Designing a minibinder against a Streptomyces LuxR family transcriptional regulator

The target is a LuxR family transcriptional regulator from Streptomyces: MGEMSTRHDAHVLVADDSPARTLGIIQIVREFSYVRTISTSSFSELADAVDRTAPDLVLLGTAESPDSPDDDLTALVRHRTGNRVVRYITFGDPAQTRVTPSSVSAGLHGFLPDSATPEDFDRALSSALAGFTYFPREMTEELTERRMRFPELTRREQQVLDLLSGGLSNHRIARSLGIKEATVKMYVTQVLAKLNVESRLQACLKARGLTSAAA

Starting binder: MSLEEFYRRLLDKIDALSQEALLEFIDRLIAANGFTPEQREAIISDARASGADPPPHIEPAGDNLRTFFIWPAAGNPDFVHIAEVIVRERDLR

Backbone model:
């Protein structure tokens, strides 16, 4: 059984308001052996098109308006699938797509910048159809960012906070930074003081946005 | 249990496990999250290659926690894959 053989009948919906951009995307995507059907939609008709045709994947153009283009389109796509998350890949301006826990949960499976090659489209589409995402590395910094919202911390203190938030013991932090464990303990004390918390656990929770007081 | 206590127990579990036991724990989490066999193998292969480091981002998801595994895409290292994993209290057993 070929790993990619079941994708030969994929239906791709291209949603964009630019006829020229739509035609360009179609010319690239039609060459992929796993794509059987390509349909198109304007942004305003997208929700109805998804409901009627139940595509395997939506290629969603980024809007030029900065006010709320990605969130509006994401909400429309999610709402019209009857509680099922529809996989989508956005293309165009990376500033119009945020890679966040919410957007990934809503079905965002990738982004293709204007510089993307046909090979990048092929990788993004085949990945999404297999249930993988495909994002430029720099767009995932919010999910991997270790520089925290605590500018009062020194660089070394920030490194220590990042590592302790990742679950490393003081011993493992010391090895990672090439310093003595006693020195790590001093940095942890400084971090706790600067974050105004009483424990390592509280520091981890504060660094990750988890609070026990929310209830 | 509170989310604070849940998070603490998760961190304690991760810290107490050997690399091989941590990979087995990650594999059980993946199985509980409904990934395809291909997704499951890709995530485990990357975790093994990277030393099974703890996920950098853990946040609330209702009464549960969620995290993300992120690894380089084959064929173009300027791109990455992301897998969202929900961690439930029962996964700590």
């Amino acid at each position: 059984m070929g790993e990619m053989s079941t994708r030969h009948d994929a239906h791709v919906l291209v949603a964009d308001d630019s006829p020229a951009r739509t035609l360009g995307i179609i010319q690239i995507v039609r060459e992929f052996s796993y794509v059987r059907t390509i349909s198109t939609s304007s942004f305003s008709e997208l929700a109805d098109a998804v409901d009627r045709t139940a595509p395997d994947l939506v290629l969603l153009g980024t809007a030029e308006s900065p006010d709320s283009p990605d969130d509006d389109l994401t909400a429309l796509v999610r709402h019209r699938t009857g509680n099922r998350v529809v996989r989508y890949i956005t293309f165009g301006d990376p500033a119009q797509t945020r890679v966040t826990p919410s957007s990934v949960s809503a079905g965002l499976h990738g982004f293709l910048p204007d510089s993307a090659t046909p090979e990048d489209f092929d990788r993004a589409l085949s990945s999404a159809l297999a249930g993988f995402t495909y994002f430029p590395r720099e767009m995932t910094e919010e999910l991997t960012e270790r520089r925290m919202r605590f500018p009062e911390l020194t660089r070394r203190e920030q490194q220590v906070l990042d590592l302790l938030s990742g679950g490393l013991s003081n011993h493992r932090i010391a090895r990672s930074l090439g310093i003595k464990e006693a020195t790590v303990k001093m940095y942890v004390t400084q971090v706790l003081a600067k974050l105004n918390v009483e424990s390592r656990l509280q520091a981890c929770l504060k660094a990750r946005g988890l609070t026990s007081a929310a209830a | 249990m509170s989310l604070e206590e849940f998070y603490r127990r998760l961190l304690d579990k991760i810290d107490a496990l050997s690399q091989e036991a941590l990979l087995e724990f990650i594999d059980r989490l993946i199985a509980a999250n409904g990934f395809t066999p291909e997704q499951r193998e890709a995530i485990i292969s990357d975790a093994r290659a990277s030393g099974a480091d703890p996920p950098p981002h853990i946040e609330p998801a209702g009464d549960n926690l969620r995290t993300f595994f992120i690894w380089p895409a084959a064929g173009n290292p300027d791109f990455v894959h992301i897998a969202e994993v929900i961690v439930r209290e029962r996964d700590l057993r």

All structures and outcomes described here are model predictions rather than experimental measurements.

Problem: The starting binder is the first template, meaning the best design so far. What do the replacements W71I in strand 2 and H81I and I82Y in strand 3 do to it?

Solution: Predicted binding is much weaker. In the template, W71 and H81 rest against target F132, while I82 fits among target T133, F135, T140 and L143. The new design cannot be placed reliably, so the contacts do not reveal which replacement is responsible.

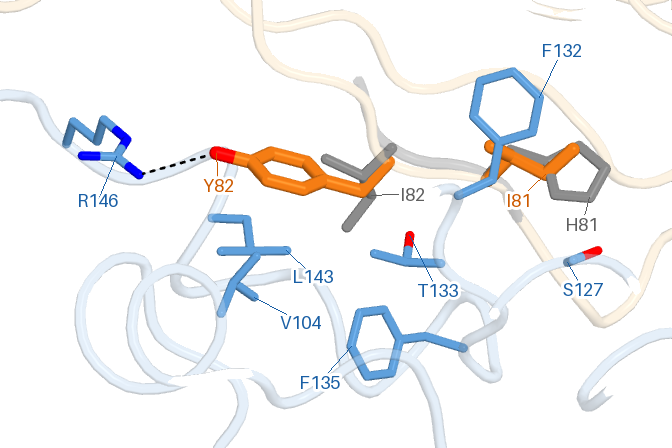
I82Y and H81I near target F132, T133, F135 and L143, with old side chains gray, new ones orange and target residues blue. Throughout, dashed lines are the polar contacts of just the one model drawn; the text follows the consensus of the predictions, so the two can differ.

Problem: How does the template respond to I58E in strand 1, N76Q in a loop and F79N in strand 3?

Solution: These replacements are expected to reduce affinity greatly. Binder I58 has no lasting contact, but N76 hydrogen-bonds to target D120, and F79 lies against target D120, Y134, F135 and P136. A small, polar asparagine probably covers that patch poorly, though the new binding geometry is uncertain.

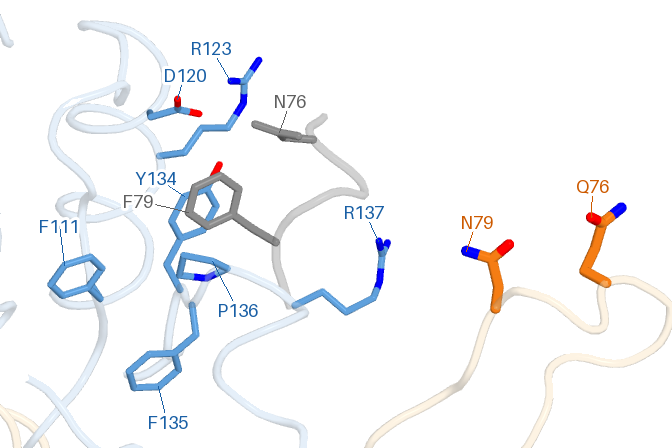
F79N and N76Q, overlaid on the template's pose, near target D120, Y134 and P136.

Problem: What follows from Q39M in helix 3, P60I in strand 1 and G75D in a loop?

Solution: Predicted binding is weaker. Binder M39 stays beside target F132 but lacks glutamine's hydrogen bond to the target G131 backbone. Binder D75 leans on target R123, and position 60 remains unengaged. The binder shifts and its H57 leaves target L143, so the losses may outweigh the added contact.

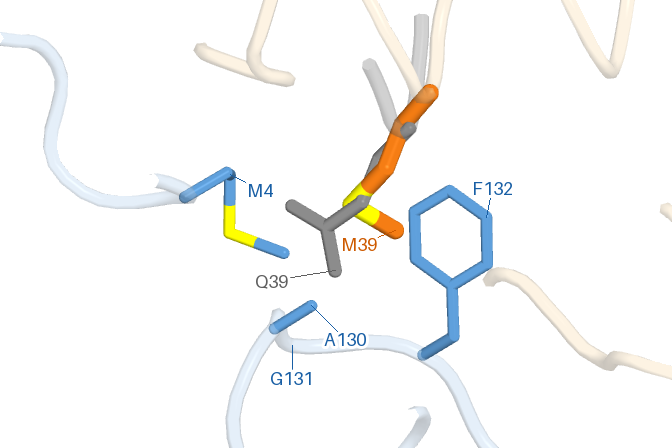
Q39M near target A130, G131 and F132.

Problem: How does a design with H57Y in strand 1 and F79H and V80Y in strand 3 fare?

Solution: It is expected to have reduced affinity. Binder Y57 adds contacts with target P101 and R147, and Y80 keeps the backbone pairing with target F135. However, binder H79 loses target D120, N76 switches its hydrogen bond from target D120 to Y134, and binder I82 loses target T140. Histidine, smaller and more polar than phenylalanine, may anchor this region less well.

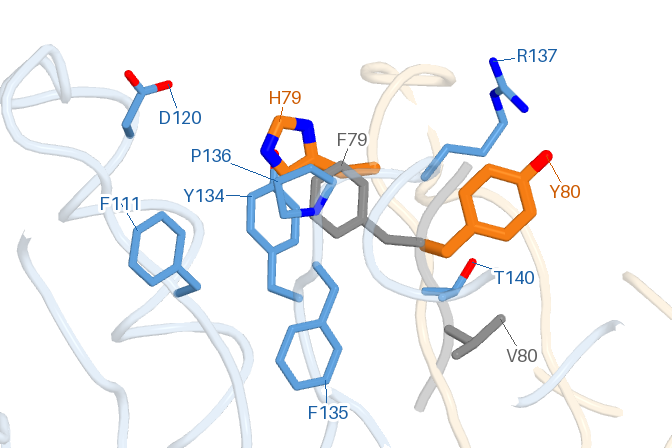
F79H and V80Y near target D120, Y134, F135 and R137.

Problem: What is the effect of I43V in helix 3, A61E in strand 1 and I82T in strand 3?

Solution: Predicted binding is stronger, and this design becomes the template. Binder positions 43 and 61 make no lasting contact before or after. Binder T82 gives up isoleucine's nonpolar contacts with target T133, F135 and T140 but hydrogen-bonds more extensively to T133. Threonine suits a strand and supplies a hydroxyl, a plausible benefit that this design does not isolate. Elsewhere, the binder's G75 backbone gains a hydrogen bond to target R123.

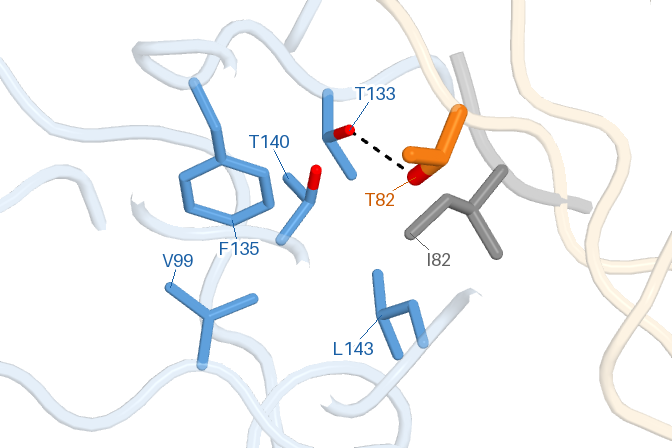
I82T near target T133, F135, T140 and L143.

Problem: On this template, what do Y7W in helix 1, I70V in strand 2 and F79V do?

Solution: Together they are expected to reduce affinity sharply. Binder F79 spans target P113, D120, Y134, F135 and P136, whereas V79 reaches only Y134. The nearby binder loop loses its hydrogen bonds to target D120 and R123, suggesting that the ring supports it. Binder V70 also leaves target L143, while W7 trades target G209 for R147 and R208.

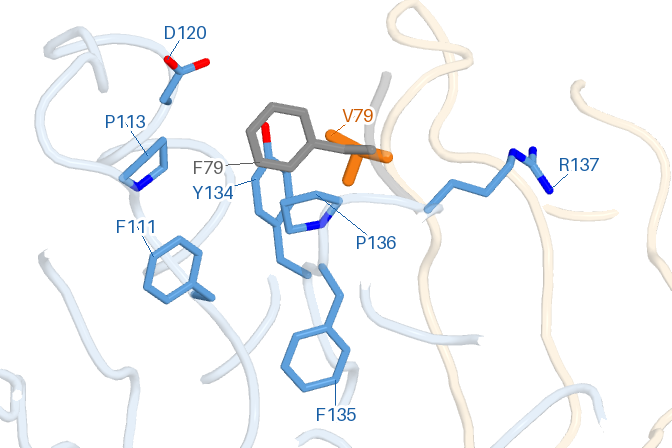
F79V near target P113, D120, Y134 and P136.

Problem: What if Y7W comes with R66I and I70E, both in strand 2?

Solution: Predicted binding is weaker. Binder W7 loses tyrosine's contacts with target M148 and G209, while position 66 still only grazes target S105. Binder E70 exchanges a nonpolar contact with target L143 for a salt bridge to target R146. In the shifted complex, that charge pair apparently fails to offset the losses.

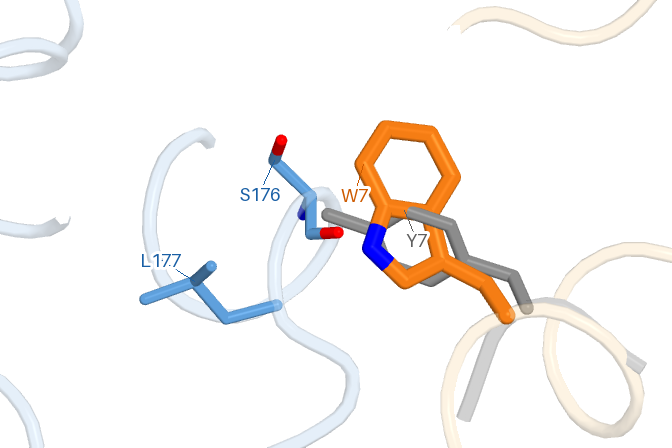
Y7W near target S176 and L177, with the template overlaid on the new pose.

Problem: How do L11V in helix 1, F35A in a loop and E84Q in strand 3 affect the template?

Solution: Predicted binding is essentially unchanged, and the template stays. Shortening binder L11 and F35 removes their contacts with target G209 and F132, respectively. Binder Q84 keeps the hydrogen bond to target S105, which needs no charge. A new contact between binder Q39 and target A130 may compensate for the trimming.

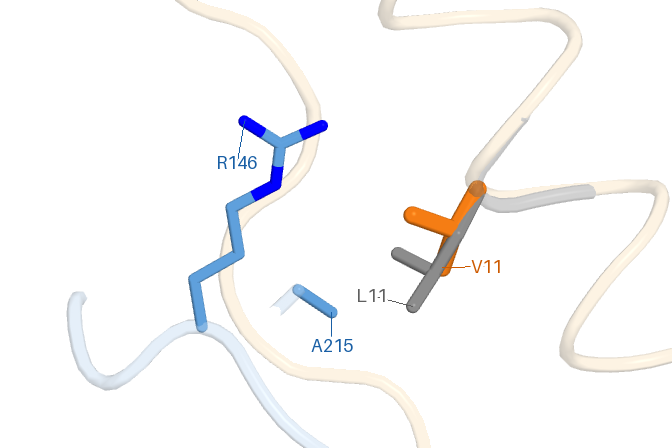
L11V near target R146 and A215, with the template overlaid on the new pose.

Problem: What happens with L11R, R66Y and F79Y?

Solution: A large reduction in affinity is expected. Binder R11 loses leucine's contact with target G209 and brings a positive charge near target R146, probably causing repulsion. Binder Y66 finds no lasting partner, and Y79 loses target P113 while retaining the rest of its patch.

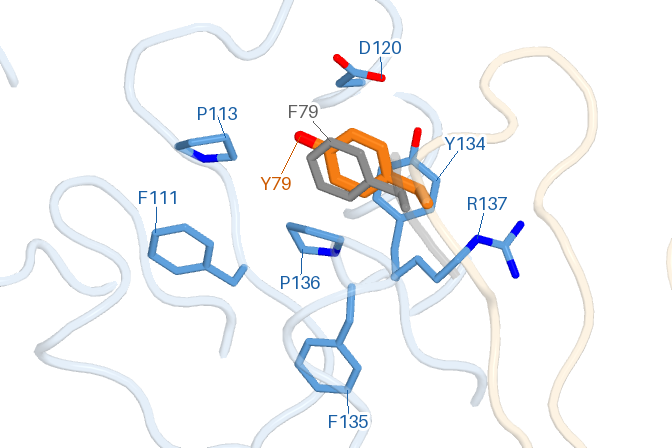
F79Y near target P113, D120, Y134 and P136.

Problem: How does F68V in strand 2 perform alongside the loop replacements A73Y and N76Q?

Solution: Predicted binding is far weaker. In the template, F68 covers target P101 and V104, A73 sits against target Y134, and N76 bonds to target D120. Valine could leave a gap and tyrosine could crowd the loop, but without a dependable model of this complex, both ideas are conjecture.

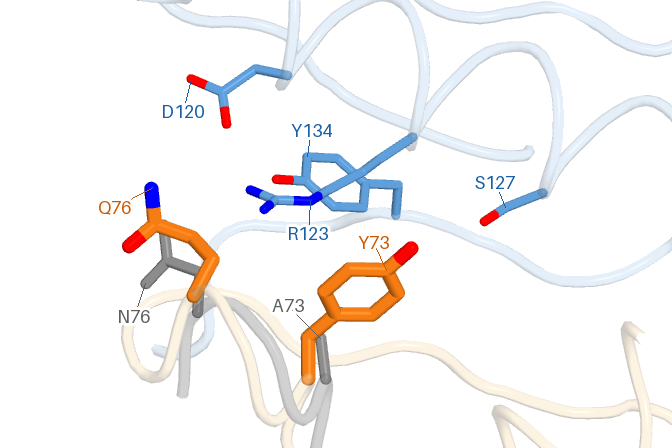
A73Y and N76Q near target D120, R123 and Y134.

Problem: What results from F35W, F79M and T82N?

Solution: The combination is expected to reduce affinity. Binder N82 preserves the hydrogen bonding to target T133, so the cause may lie elsewhere. The flexible M79 misses target P113 and D120, binder position 35 moves from target F132 to G131, and binder F68 comes away from target P101 and V104.

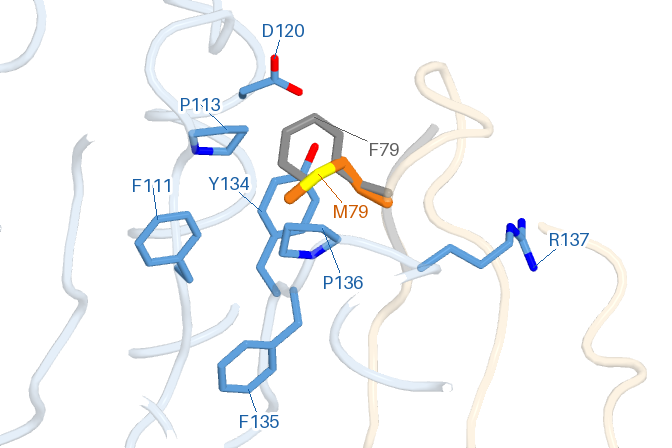
F79M near target P113, D120, Y134 and P136.

Problem: How does a design carrying D12V in helix 1, P56H in a loop and H57L in strand 1 compare?

Solution: Expected affinity is about the same, so the template is kept. Binder H56 gains a hydrogen bond to the target T144 backbone, while L57 loses histidine's bond to the target E145 backbone. Binder E59 forms a salt bridge with target R149, and position 12 stays unengaged. Gains and losses may cancel.

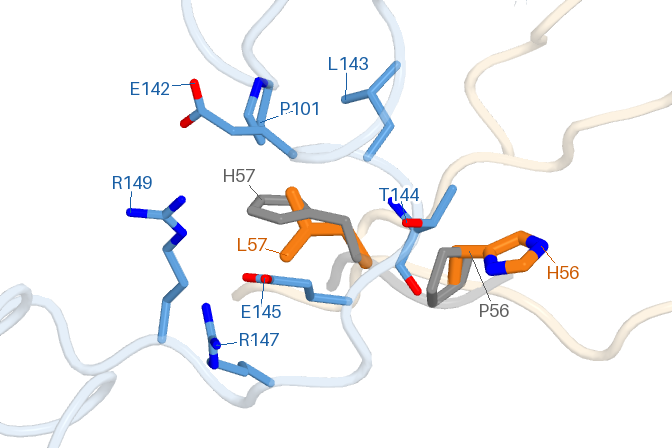
H57L and P56H near target P101, T144, E145 and R149.

Problem: What does F79Y do together with D78E in the preceding loop and A83Q in strand 3?

Solution: Predicted binding is weaker. Binder E78 retains the backbone pairing with target R137, but Y79 again loses target P113, and the G75 backbone loses its bond to target R123. The polar Q83 merely brushes target F132, whose ring probably suits the nonpolar alanine better.

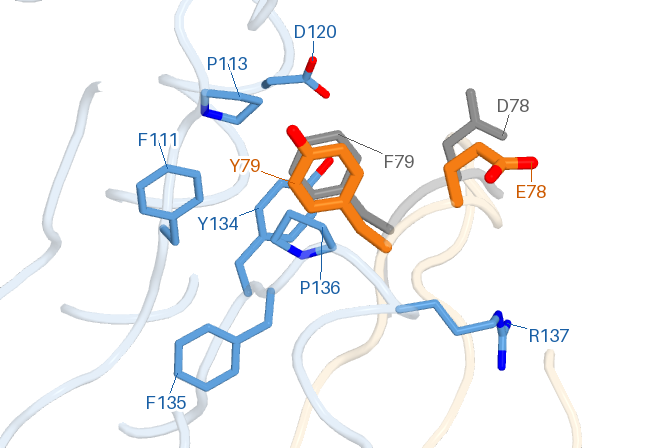
F79Y and D78E near target P113, D120, P136 and R137.

Problem: What comes of D46E in helix 3 combined with I70V and A83V?

Solution: These replacements are expected to enhance affinity greatly, and the design becomes the template. The longer E46 reaches target F132, and V83 offers that ring more nonpolar surface than alanine does. As the binder shifts, its H81 regains target F132 while W71 leaves it, and binder F35 and Q39 meet target G131 and A130. Binder V70 only skims target L143. A better fit around target F132 is a likely explanation, although no single replacement can be credited.

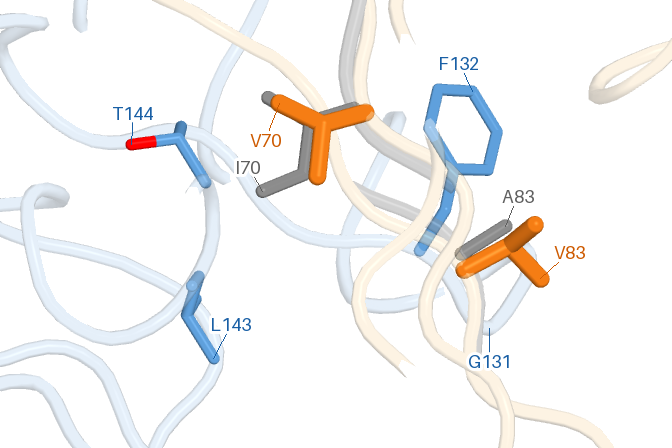
I70V and A83V near target G131, F132, L143 and T144.

Problem: How does this template respond to E41L in helix 3, I58T and T82V?

Solution: Predicted binding is much weaker. Valine resembles threonine in shape but lacks its hydroxyl, and binder V82 keeps only part of the hydrogen bonding to target T133. That loss probably matters, though others accompany it. Binder T58 loses faint contacts with target R147 through R149, and binder F35, Q39 and H57 leave target G131, A130 and P101, respectively. Binder position 41 remains unengaged.

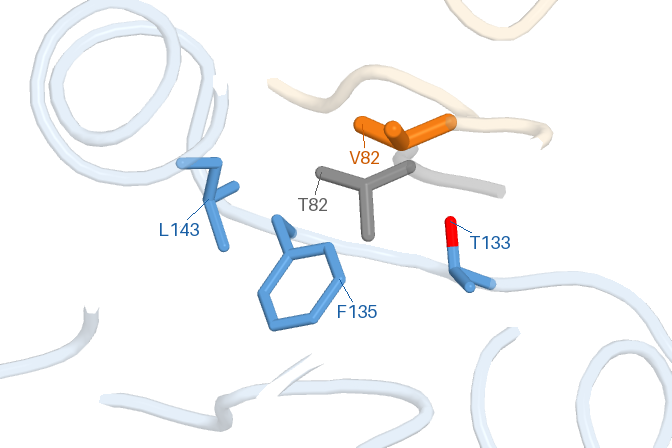
T82V near target T133, F135 and L143.

The best design carries I43V, D46E, A61E, I70V, T82 in place of I82, and A83V. Its modelled interface is confident, and predicted binding is far stronger than at the start.

Final sequence: MSLEEFYRRLLDKIDALSQEALLEFIDRLIAANGFTPEQREAVISEARASGADPPPHIEPEGDNLRTFFVWPAAGNPDFVHTVEVIVRERDLR

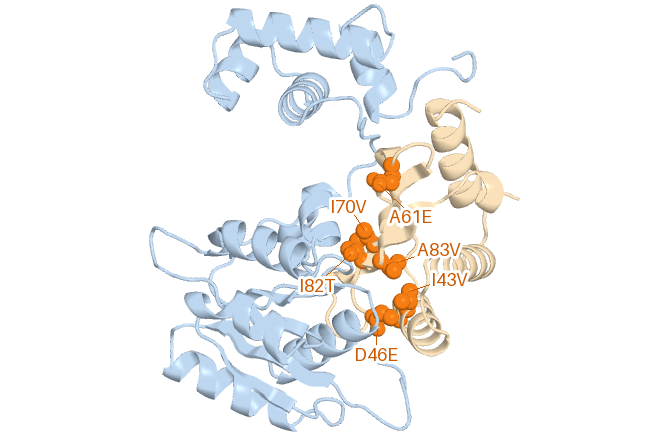
The whole final complex, with the target pale blue, the binder pale orange and side chains that differ from the start as orange spheres.

The predictions favor a binder whose residues 78 to 82 pair, backbone to backbone, with target T133 through R137. Position 79 appears to need phenylalanine, which spans target P113, D120 and Y134 through P136. Every design with asparagine, histidine, valine, methionine or tyrosine there has weaker predicted binding, though each carries other replacements too. Position 82 favors threonine, hydrogen-bonded to target T133, over a purely nonpolar side chain.

The models also favor surrounding target F132 with compact nonpolar residues at binder positions 43 and 83, joined by E46 and H81. Support comes from the binder's aromatic F68 against target P101 and V104, its small A73 against target Y134, and its polar N76 and E84 bonded to target D120 and S105. The changes to avoid, judging from these combined replacements, are substituting F79, removing hydrogen bonding at position 82, shrinking F68 while enlarging A73, putting a long polar residue at position 83, and placing positive charge beside target R146.